A proline set in a helix, its nonpolar ring offering a small surface to pack against, was the landmark of this site on an isochorismatase-like domain-containing protein from an unclassified Limnohabitans. The starting design was an 80-residue minibinder. Every structure and outcome here reflects how a prediction model saw the interface, and none was measured at the bench.

Target sequence: MQHTTTQSPDIGNTALILIDEPTNHPVWHGQTSLQALKHNTCVLHQFAIGTGMPIICLRPQNSAHPTGRHHSHVMTTWDGPCFKQACLATQKRHFVIAGATTESHLVGPAIQALDHGFEVHVMQDACGAGHAIDEALAWRYLDRSGAQLRTTRTMVAELVDHWASPVGAVAFSVLM

Starting binder: SSEFEKIAEKYIKMFKDFIEENKERINEKELVKSEYKLFVKVVKKYGKFLKKIGKKPEVLEKVAKEFLKIQKNRVRGLFN

The two are predicted to dock like this:
């Protein structure tokens, strides 16, 4: 009954949205290298698996990150109403978003989640891009729309309540 | 090896045994394999860290025991 209206993200109120990246795409123009993109999305994915955080996987591909039936929903073809339903089904208010491409495939879901009243955290070091100017404009748009632009390491660290716990052990293992 | 390694192996075996006991009920075999591999990685790496910084082995056992309970419940959520 007694409830604050301001809530930081924690492991119990956060879900992951992972937009799978094309492993065979030849052209990357973004600020995040392909190697960093793969590493940081793997960190987020492994953290979610190890902590039981719900995962919404968009546009799954045969990538370096296992995708599919992890704890939540897989959406092979973009469908705004289905995405809303997947978000609501998690029963979470915070969504961590990562993947590729920022400008083409991430902005839409992020804006829709914001429009539905969710708190959106975009992992700037875990997002890939195909066009530098479009990427720069996408980051500006996301920021102005109320998305919180964060880094993978700081996001994982914030989700750890205390380090002598299962969540802390998982966080240590994926960050180190 | 150390007490940390023995504790890690104990809880890894307990999770492996749990998965084996319930293998016919598991639909999402690849997901469960992924969760098992992650459990092994976490318990071993966290144990090595705790040993390096001089913590008692009992810290690892408390965390591994709690983590095992959580992981078992998640696997049960993947049954038919």
């Amino acid at each position: 009954m007694q409830h604050t209206t301001t809530q930081s993200p924690d492991i119990g109120n956060t879900a992951l949205i992972l937009i799978d990246e094309p492993t065979n795409h030849p052209v990357w123009h973004g600020q995040t290298s392909l190697q960093a993109l793969k590493h940081n999305t793997c960190v987020l994915h492994q953290f979610a698996i190890g902590t039981g955080m719900p995962i919404i996987c968009l546009r799954p591909q045969n990538s370096a990150h296992p995708t599919g039936r992890h704890h939540s929903h897989v959406m092979t073809t973009w469908d705004g109403p289905c995405f809303k339903q997947a978000c609501l089904a998690t029963q979470k208010r915070h969504f961590v978003i990562a993947g590729a491409t920022t400008e083409s495939h991430l902005v839409g879901p992020a804006i829709q989640a914001l429009d539905h009243g969710f708190e959106v955290h975009v992992m700037q070091d875990a997002c890939g891009a195909g066009h530098a100017i479009d990427e720069a404009l996408a980051w500006r748009y996301l920021d102005r729309s109320g998305a919180q632009l964060r880094t993978t390491r700081t996001m994982v660290a914030e989700l750890v309540d205390h380090w002598a716990s299962p969540v802390g052990a998982v966080a240590f293992s994926v960050l180190m | 090896s150390s007490e940390f390694e023995k504790i890690a192996e104990k809880y890894i075996k307990m999770f492996k045994d749990f998965i084996e006991e319930n293998k016919e009920r598991i639909n999402e075999k690849e997901l469960v394999k992924s969760e098992y591999k992650l459990f092994v990685k976490v318990v071993k790496k966290y144990g090595k860290f705790l040993k390096k910084i001089g913590k008692k082995p009992e810290v690892l056992e408390k965390v591994a025991k709690e983590f095992l309970k959580i992981q078992k419940n998640r696997v049960r959520g993947l049954f038919n």

The proline was the target's P166, and the binder surrounded it with V63, E66, F67 and I70 from helix 3. Farther along that helix, R74 hydrogen-bonded to the target backbone at I49, G50 and T51. Binder helix 2 laid L38 against the target's Q46 and I49, while its V42, K45, Y46 and F49 covered the target stretch from W163 to S173. Each trial made one mutation in the current lead, meaning the best design up to that point.

Trial 1 was I70->M in binder helix 3, where the isoleucine had packed against the target's P166. Predicted binding was stronger, and this variant became the current lead. The methionine kept P166 and also reached the target's T51. Its longer, unbranched side chain probably let it span two parts of the site that are far apart in sequence.

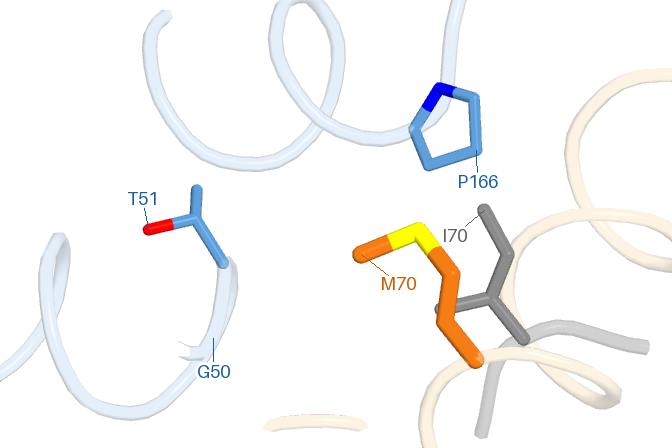
Binder I70->M beside target G50, T51 and P166, with the old side chain in gray, the new one in orange and target residues in blue. Here and below, any dashes link polar atoms that lie close in one sampled model; the text goes by what most predictions agree on, which may be fewer bonds.

Trial 2 made E28->D in a binder loop, shortening a glutamate that only grazed the target's H70. Computed binding stayed about level, so the lead was kept. The aspartate grazed H70 too, and elsewhere binder Y46 picked up the target's F172. With the charge preserved and so little contact at stake, the shorter reach seemed to matter little.

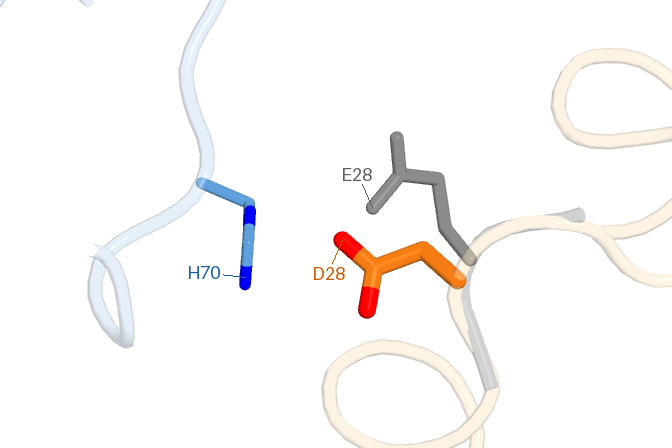
Binder E28->D near target H70.

In trial 3, S34->M replaced a serine in binder helix 2 that had no consistent contact with the target. The modelled interaction got much weaker, and the variant could not be placed on the target with confidence. No lost contact explained this. One possibility was that methionine needed more room than there was beside the target's I49.

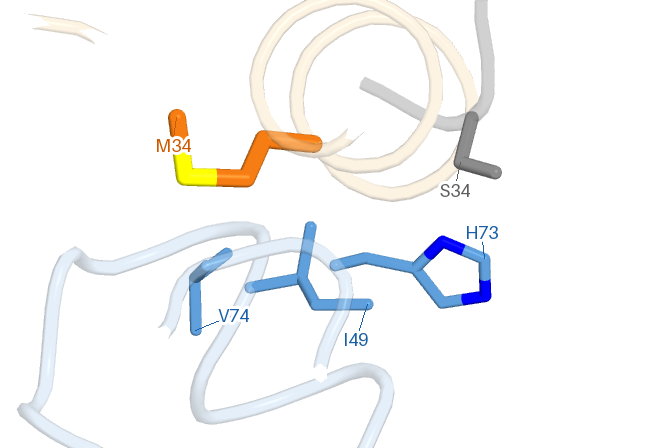
Binder S34->M overlaid on the earlier design's pose, with target I49, H73 and V74.

Trial 4, V63->R, changed a helix 3 valine that nestled against the target's A164, S165 and P166. Computed binding went down sharply. No reliable bound arrangement emerged, so there were no new contacts to read. A long, charged arginine was probably a poor substitute for a compact nonpolar group lying so close to the target's chain.

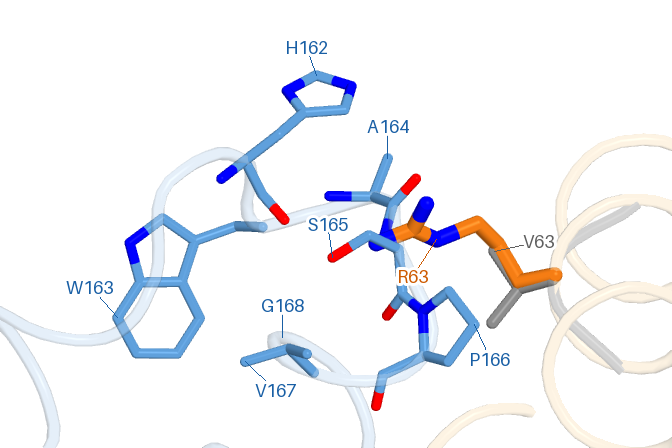
Binder V63->R superimposed on the earlier design's pose, with target residues H162 through G168.

Trial 5 added a hydroxyl, through F49->Y, to the helix 2 ring that rested on the target's F172. Predicted binding was essentially unchanged, and the mutation was not kept. Tyrosine rested on F172 as well, suggesting that the shared aromatic ring did the work and the hydroxyl neither helped nor interfered.

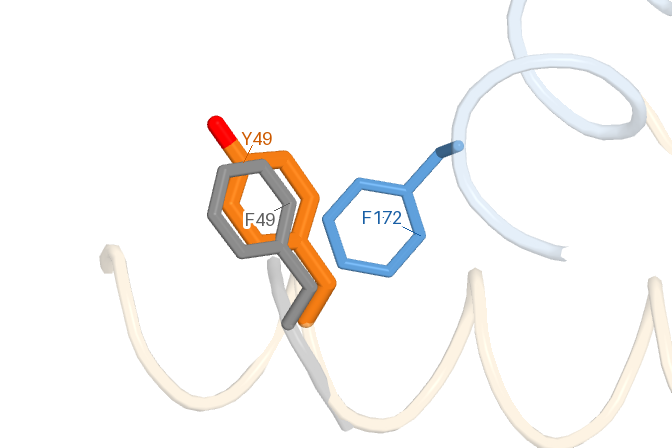
Binder F49->Y next to target F172.

Trial 6 was Y46->L in binder helix 2. The tyrosine had hydrogen-bonded to the target backbone at W163 and packed against A169. Predicted binding was far weaker, and the model found no convincing way to seat the variant. Leucine is nonpolar but shorter, and its side chain cannot form a hydrogen bond. Losing the bond, the ring or both could have been responsible.

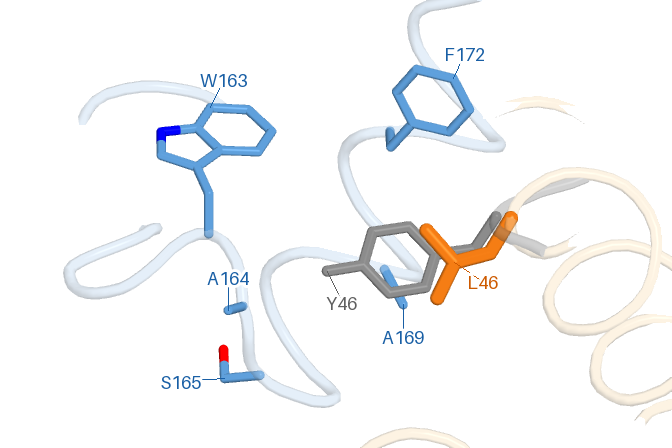
Binder Y46->L among target W163, A164, S165, A169 and F172.

For trial 7, V42->I enlarged a helix 2 valine that sat against the target's A169, V170 and S173. The modelled interaction got markedly weaker. Isoleucine touched the same residues, so the contacts alone did not account for the drop. The fit against this target helix may already have been too snug for an extra carbon.

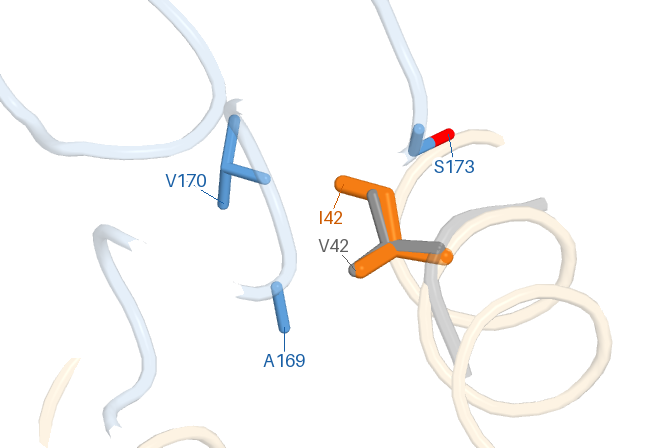
Binder V42->I facing target A169, V170 and S173.

Trial 8 brought F67->L to helix 3, where the phenylalanine had covered the target's P166 and V170. Computed binding hardly moved, and the lead stayed as it was. Leucine held P166 but let go of V170, while binder Q71 gained a hydrogen bond to the target backbone at G50. An aromatic ring was apparently dispensable if a sizeable nonpolar group remained, though the new bond may have offset a small loss.

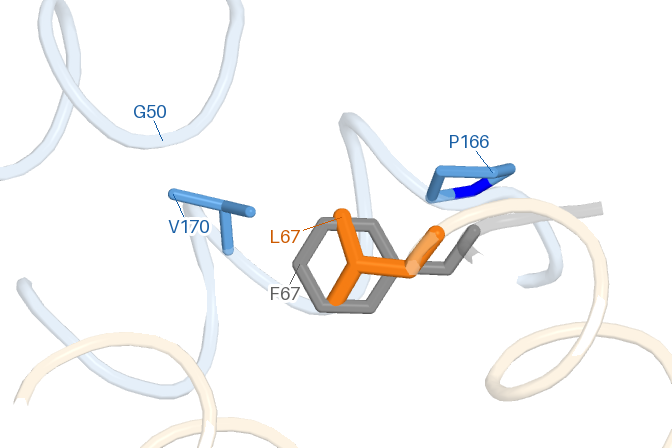
Binder F67->L with target G50, P166 and V170.

Trial 9 returned to the binder valine on the target's A164, S165 and P166, this time with V63->N. Predicted binding was much weaker, with no trustworthy placement of the binder. Asparagine is uncharged and close to valine in size, so bulk and charge could not readily explain both this result and the arginine one. Loss of nonpolar packing was a likelier common cause.

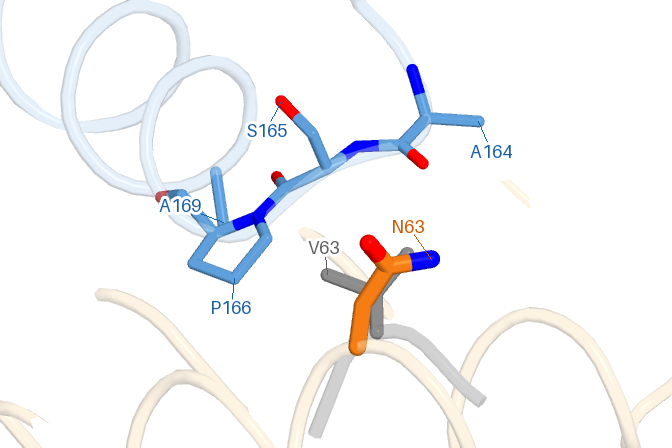
Binder V63->N beside target A164, S165, P166 and A169.

In trial 10, V63->H put an imidazole ring in place of that same valine and its packing on the target's A164 to P166. Computed binding fell steeply, and the bound position was again uncertain. Histidine is both broader and more polar than valine, which fitted the idea that this spot preferred a compact hydrocarbon.

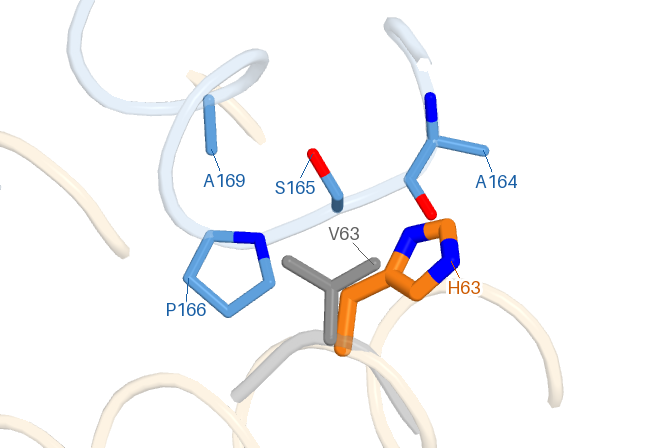
Binder V63->H laid onto the earlier design's pose, with target A164, S165, P166 and A169.

Trial 11 was R74->H in helix 3. In the current lead, the arginine hydrogen-bonded to the target backbone at I49 and lay against G52. The modelled interaction got far weaker, and no dependable complex was predicted. Backbone carbonyls near the end of a helix make good partners for arginine's long, positively charged side chain. The shorter, mostly neutral histidine probably could not serve them in the same way.

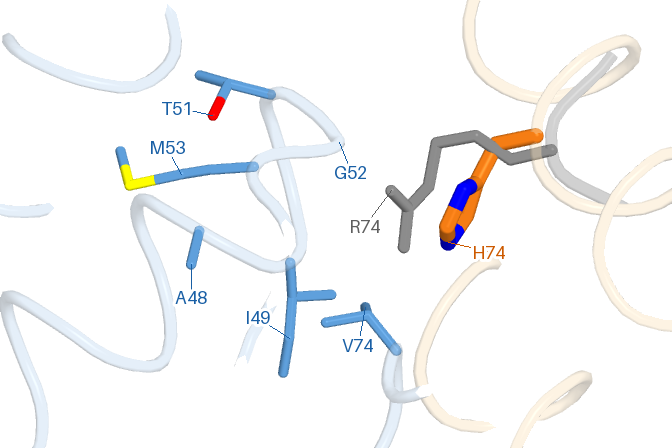
Binder R74->H overlaid on the earlier design's pose, with target A48, I49, T51, G52, M53 and V74.

Trial 12 introduced E66->F at a helix 3 glutamate that leaned on the target's P166. Predicted binding was substantially weaker, and the model could not settle on a placement. Aromatic rings often stack well on proline, so the contacts offered no clear explanation. The rigid ring may have crowded a spot where glutamate could touch the proline with its stem and turn its charge toward water.

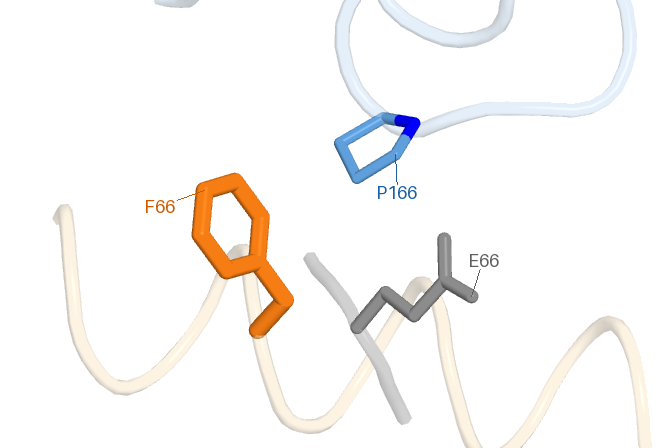
Binder E66->F next to target P166.

Trial 13, K45->W, replaced a helix 2 lysine that packed on the target's S173 and hydrogen-bonded to the backbone of S173 and M176. Computed binding went down a long way. Tryptophan still packed on S173, and binder R74 gained packing on the target's I49, but the lysine's hydrogen bonds were gone. A flexible amine able to reach those backbone groups was probably worth more than a large ring.

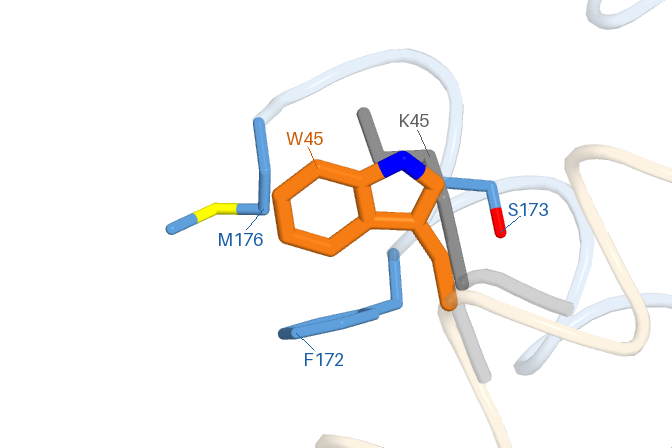
Binder K45->W with target F172, S173 and M176.

Trial 14 made L38->I in helix 2, where the leucine touched the target's Q46, I49 and G50. The modelled interaction got stronger, and the variant became the current lead, carrying M70 with it. Isoleucine packed on Q46 and I49 without G50, so added contact did not explain the gain. The two side chains are isomers, and branching nearer the backbone may simply have suited this surface better.

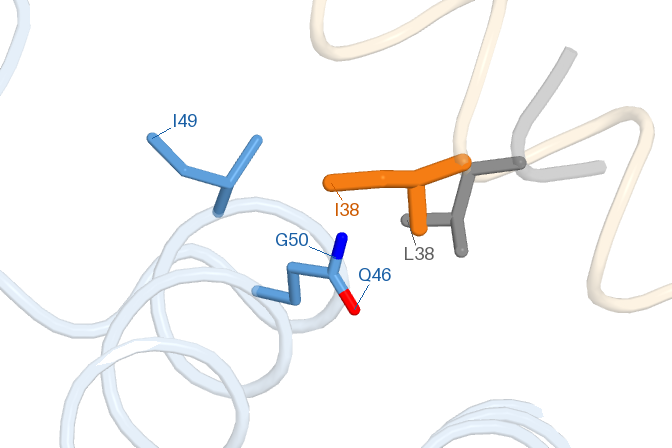
Binder L38->I against target Q46, I49 and G50.

With F67->N, trial 15 revisited the binder ring over the target's P166 and V170. Predicted binding was far weaker. Asparagine only skimmed G50, P166 and V170, and its neighbors loosened too: binder V63 lost A164 and P166, and M70 lost P166. Binder Q71 bonded to the target's G50 backbone, as it had with leucine here. Since leucine had been tolerated, nonpolar bulk at position 67 seemed to support the whole cluster around the proline.

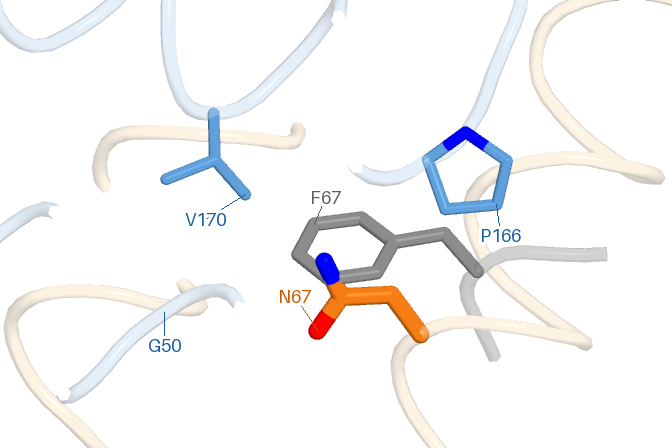
Binder F67->N near target G50, P166 and V170.

Trial 16 was E35->I, at a helix 2 glutamate that just brushed the target's I49. Computed binding went up, and this mutation joined M70 and I38 in the current lead. Isoleucine also did no more than brush I49, but binder L31 now packed on the target's S72, and Q71 bonded to the G50 backbone. That bond had also appeared in variants that did not improve, so it was an unlikely sole cause. Removing a charge beside the nonpolar I49 may have helped helix 2 settle against the target.

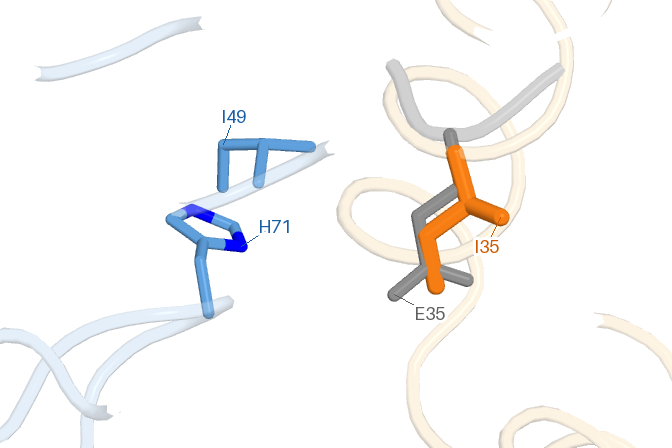
Binder E35->I with target I49 and H71.

Trial 17 tried V63->K, where the lead's valine packed against the target's A164 and S165. The modelled interaction got much weaker. Lysine packed on A164 and hydrogen-bonded to its backbone, while binder S34 and K41 gained contact with the target's I49 and S173, respectively. However, binder V42 lost S173, and Y46 lost both its bond to W163 and its packing on F172. Like the other replacements for this valine, lysine brought a polar group, and accommodating it seemed to shift helix 2.

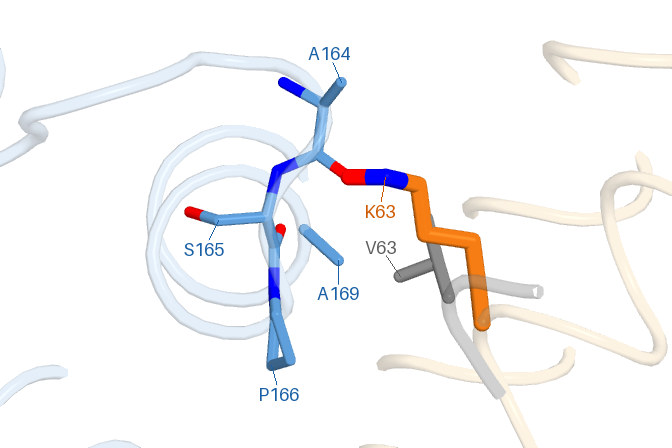
Binder V63->K beside target A164, S165, P166 and A169.

The best design overall was the one from trial 16, combining I70->M, L38->I and E35->I. Its predicted binding was far stronger than that of the starting design, and its interface was modelled with confidence. That model also showed a salt bridge from binder E28 to the target's R69, binder E30 against the target's H71, and a hydrogen bond from binder K41 to the target's Q46.

Final binder: SSEFEKIAEKYIKMFKDFIEENKERINEKELVKSIYKIFVKVVKKYGKFLKKIGKKPEVLEKVAKEFLKMQKNRVRGLFN

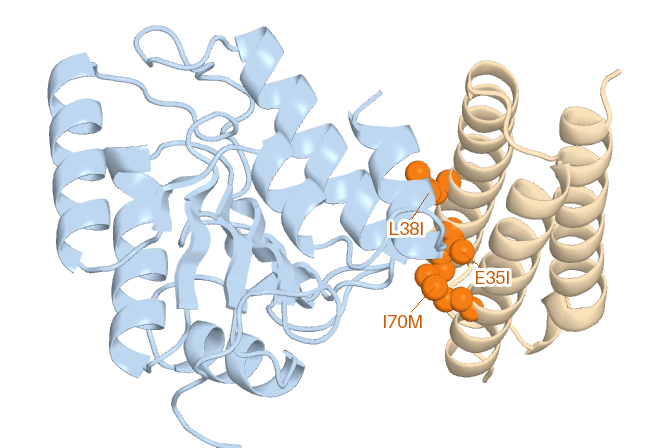
The whole final complex, with the target in pale blue, the binder in pale orange and the side chains that differ from the start as orange spheres.

For this target, the predictions favored closely fitted nonpolar packing, flanked by hydrogen bonds to the target backbone. Around the target's A164 to V170, that meant valine at binder positions 42 and 63 and a sizeable nonpolar group, phenylalanine or leucine, at 67. Methionine at 70 reached the target's T51, and either phenylalanine or tyrosine at 49 served for the target's F172. Near the target's I49, isoleucine was preferred at binder positions 35 and 38. The backbone bonds came chiefly from binder K45 to S173 and M176, Y46 to W163, and R74 to I49, and the one replacement tried for each sharply lowered predicted binding.

The predictions argued against polar or charged replacements at binder position 63, a small polar group at 67, and added bulk at 34, 42 or 66. They also gave no support to making side chains larger or more hydrophobic as a general rule, since even one extra carbon at position 42 was costly.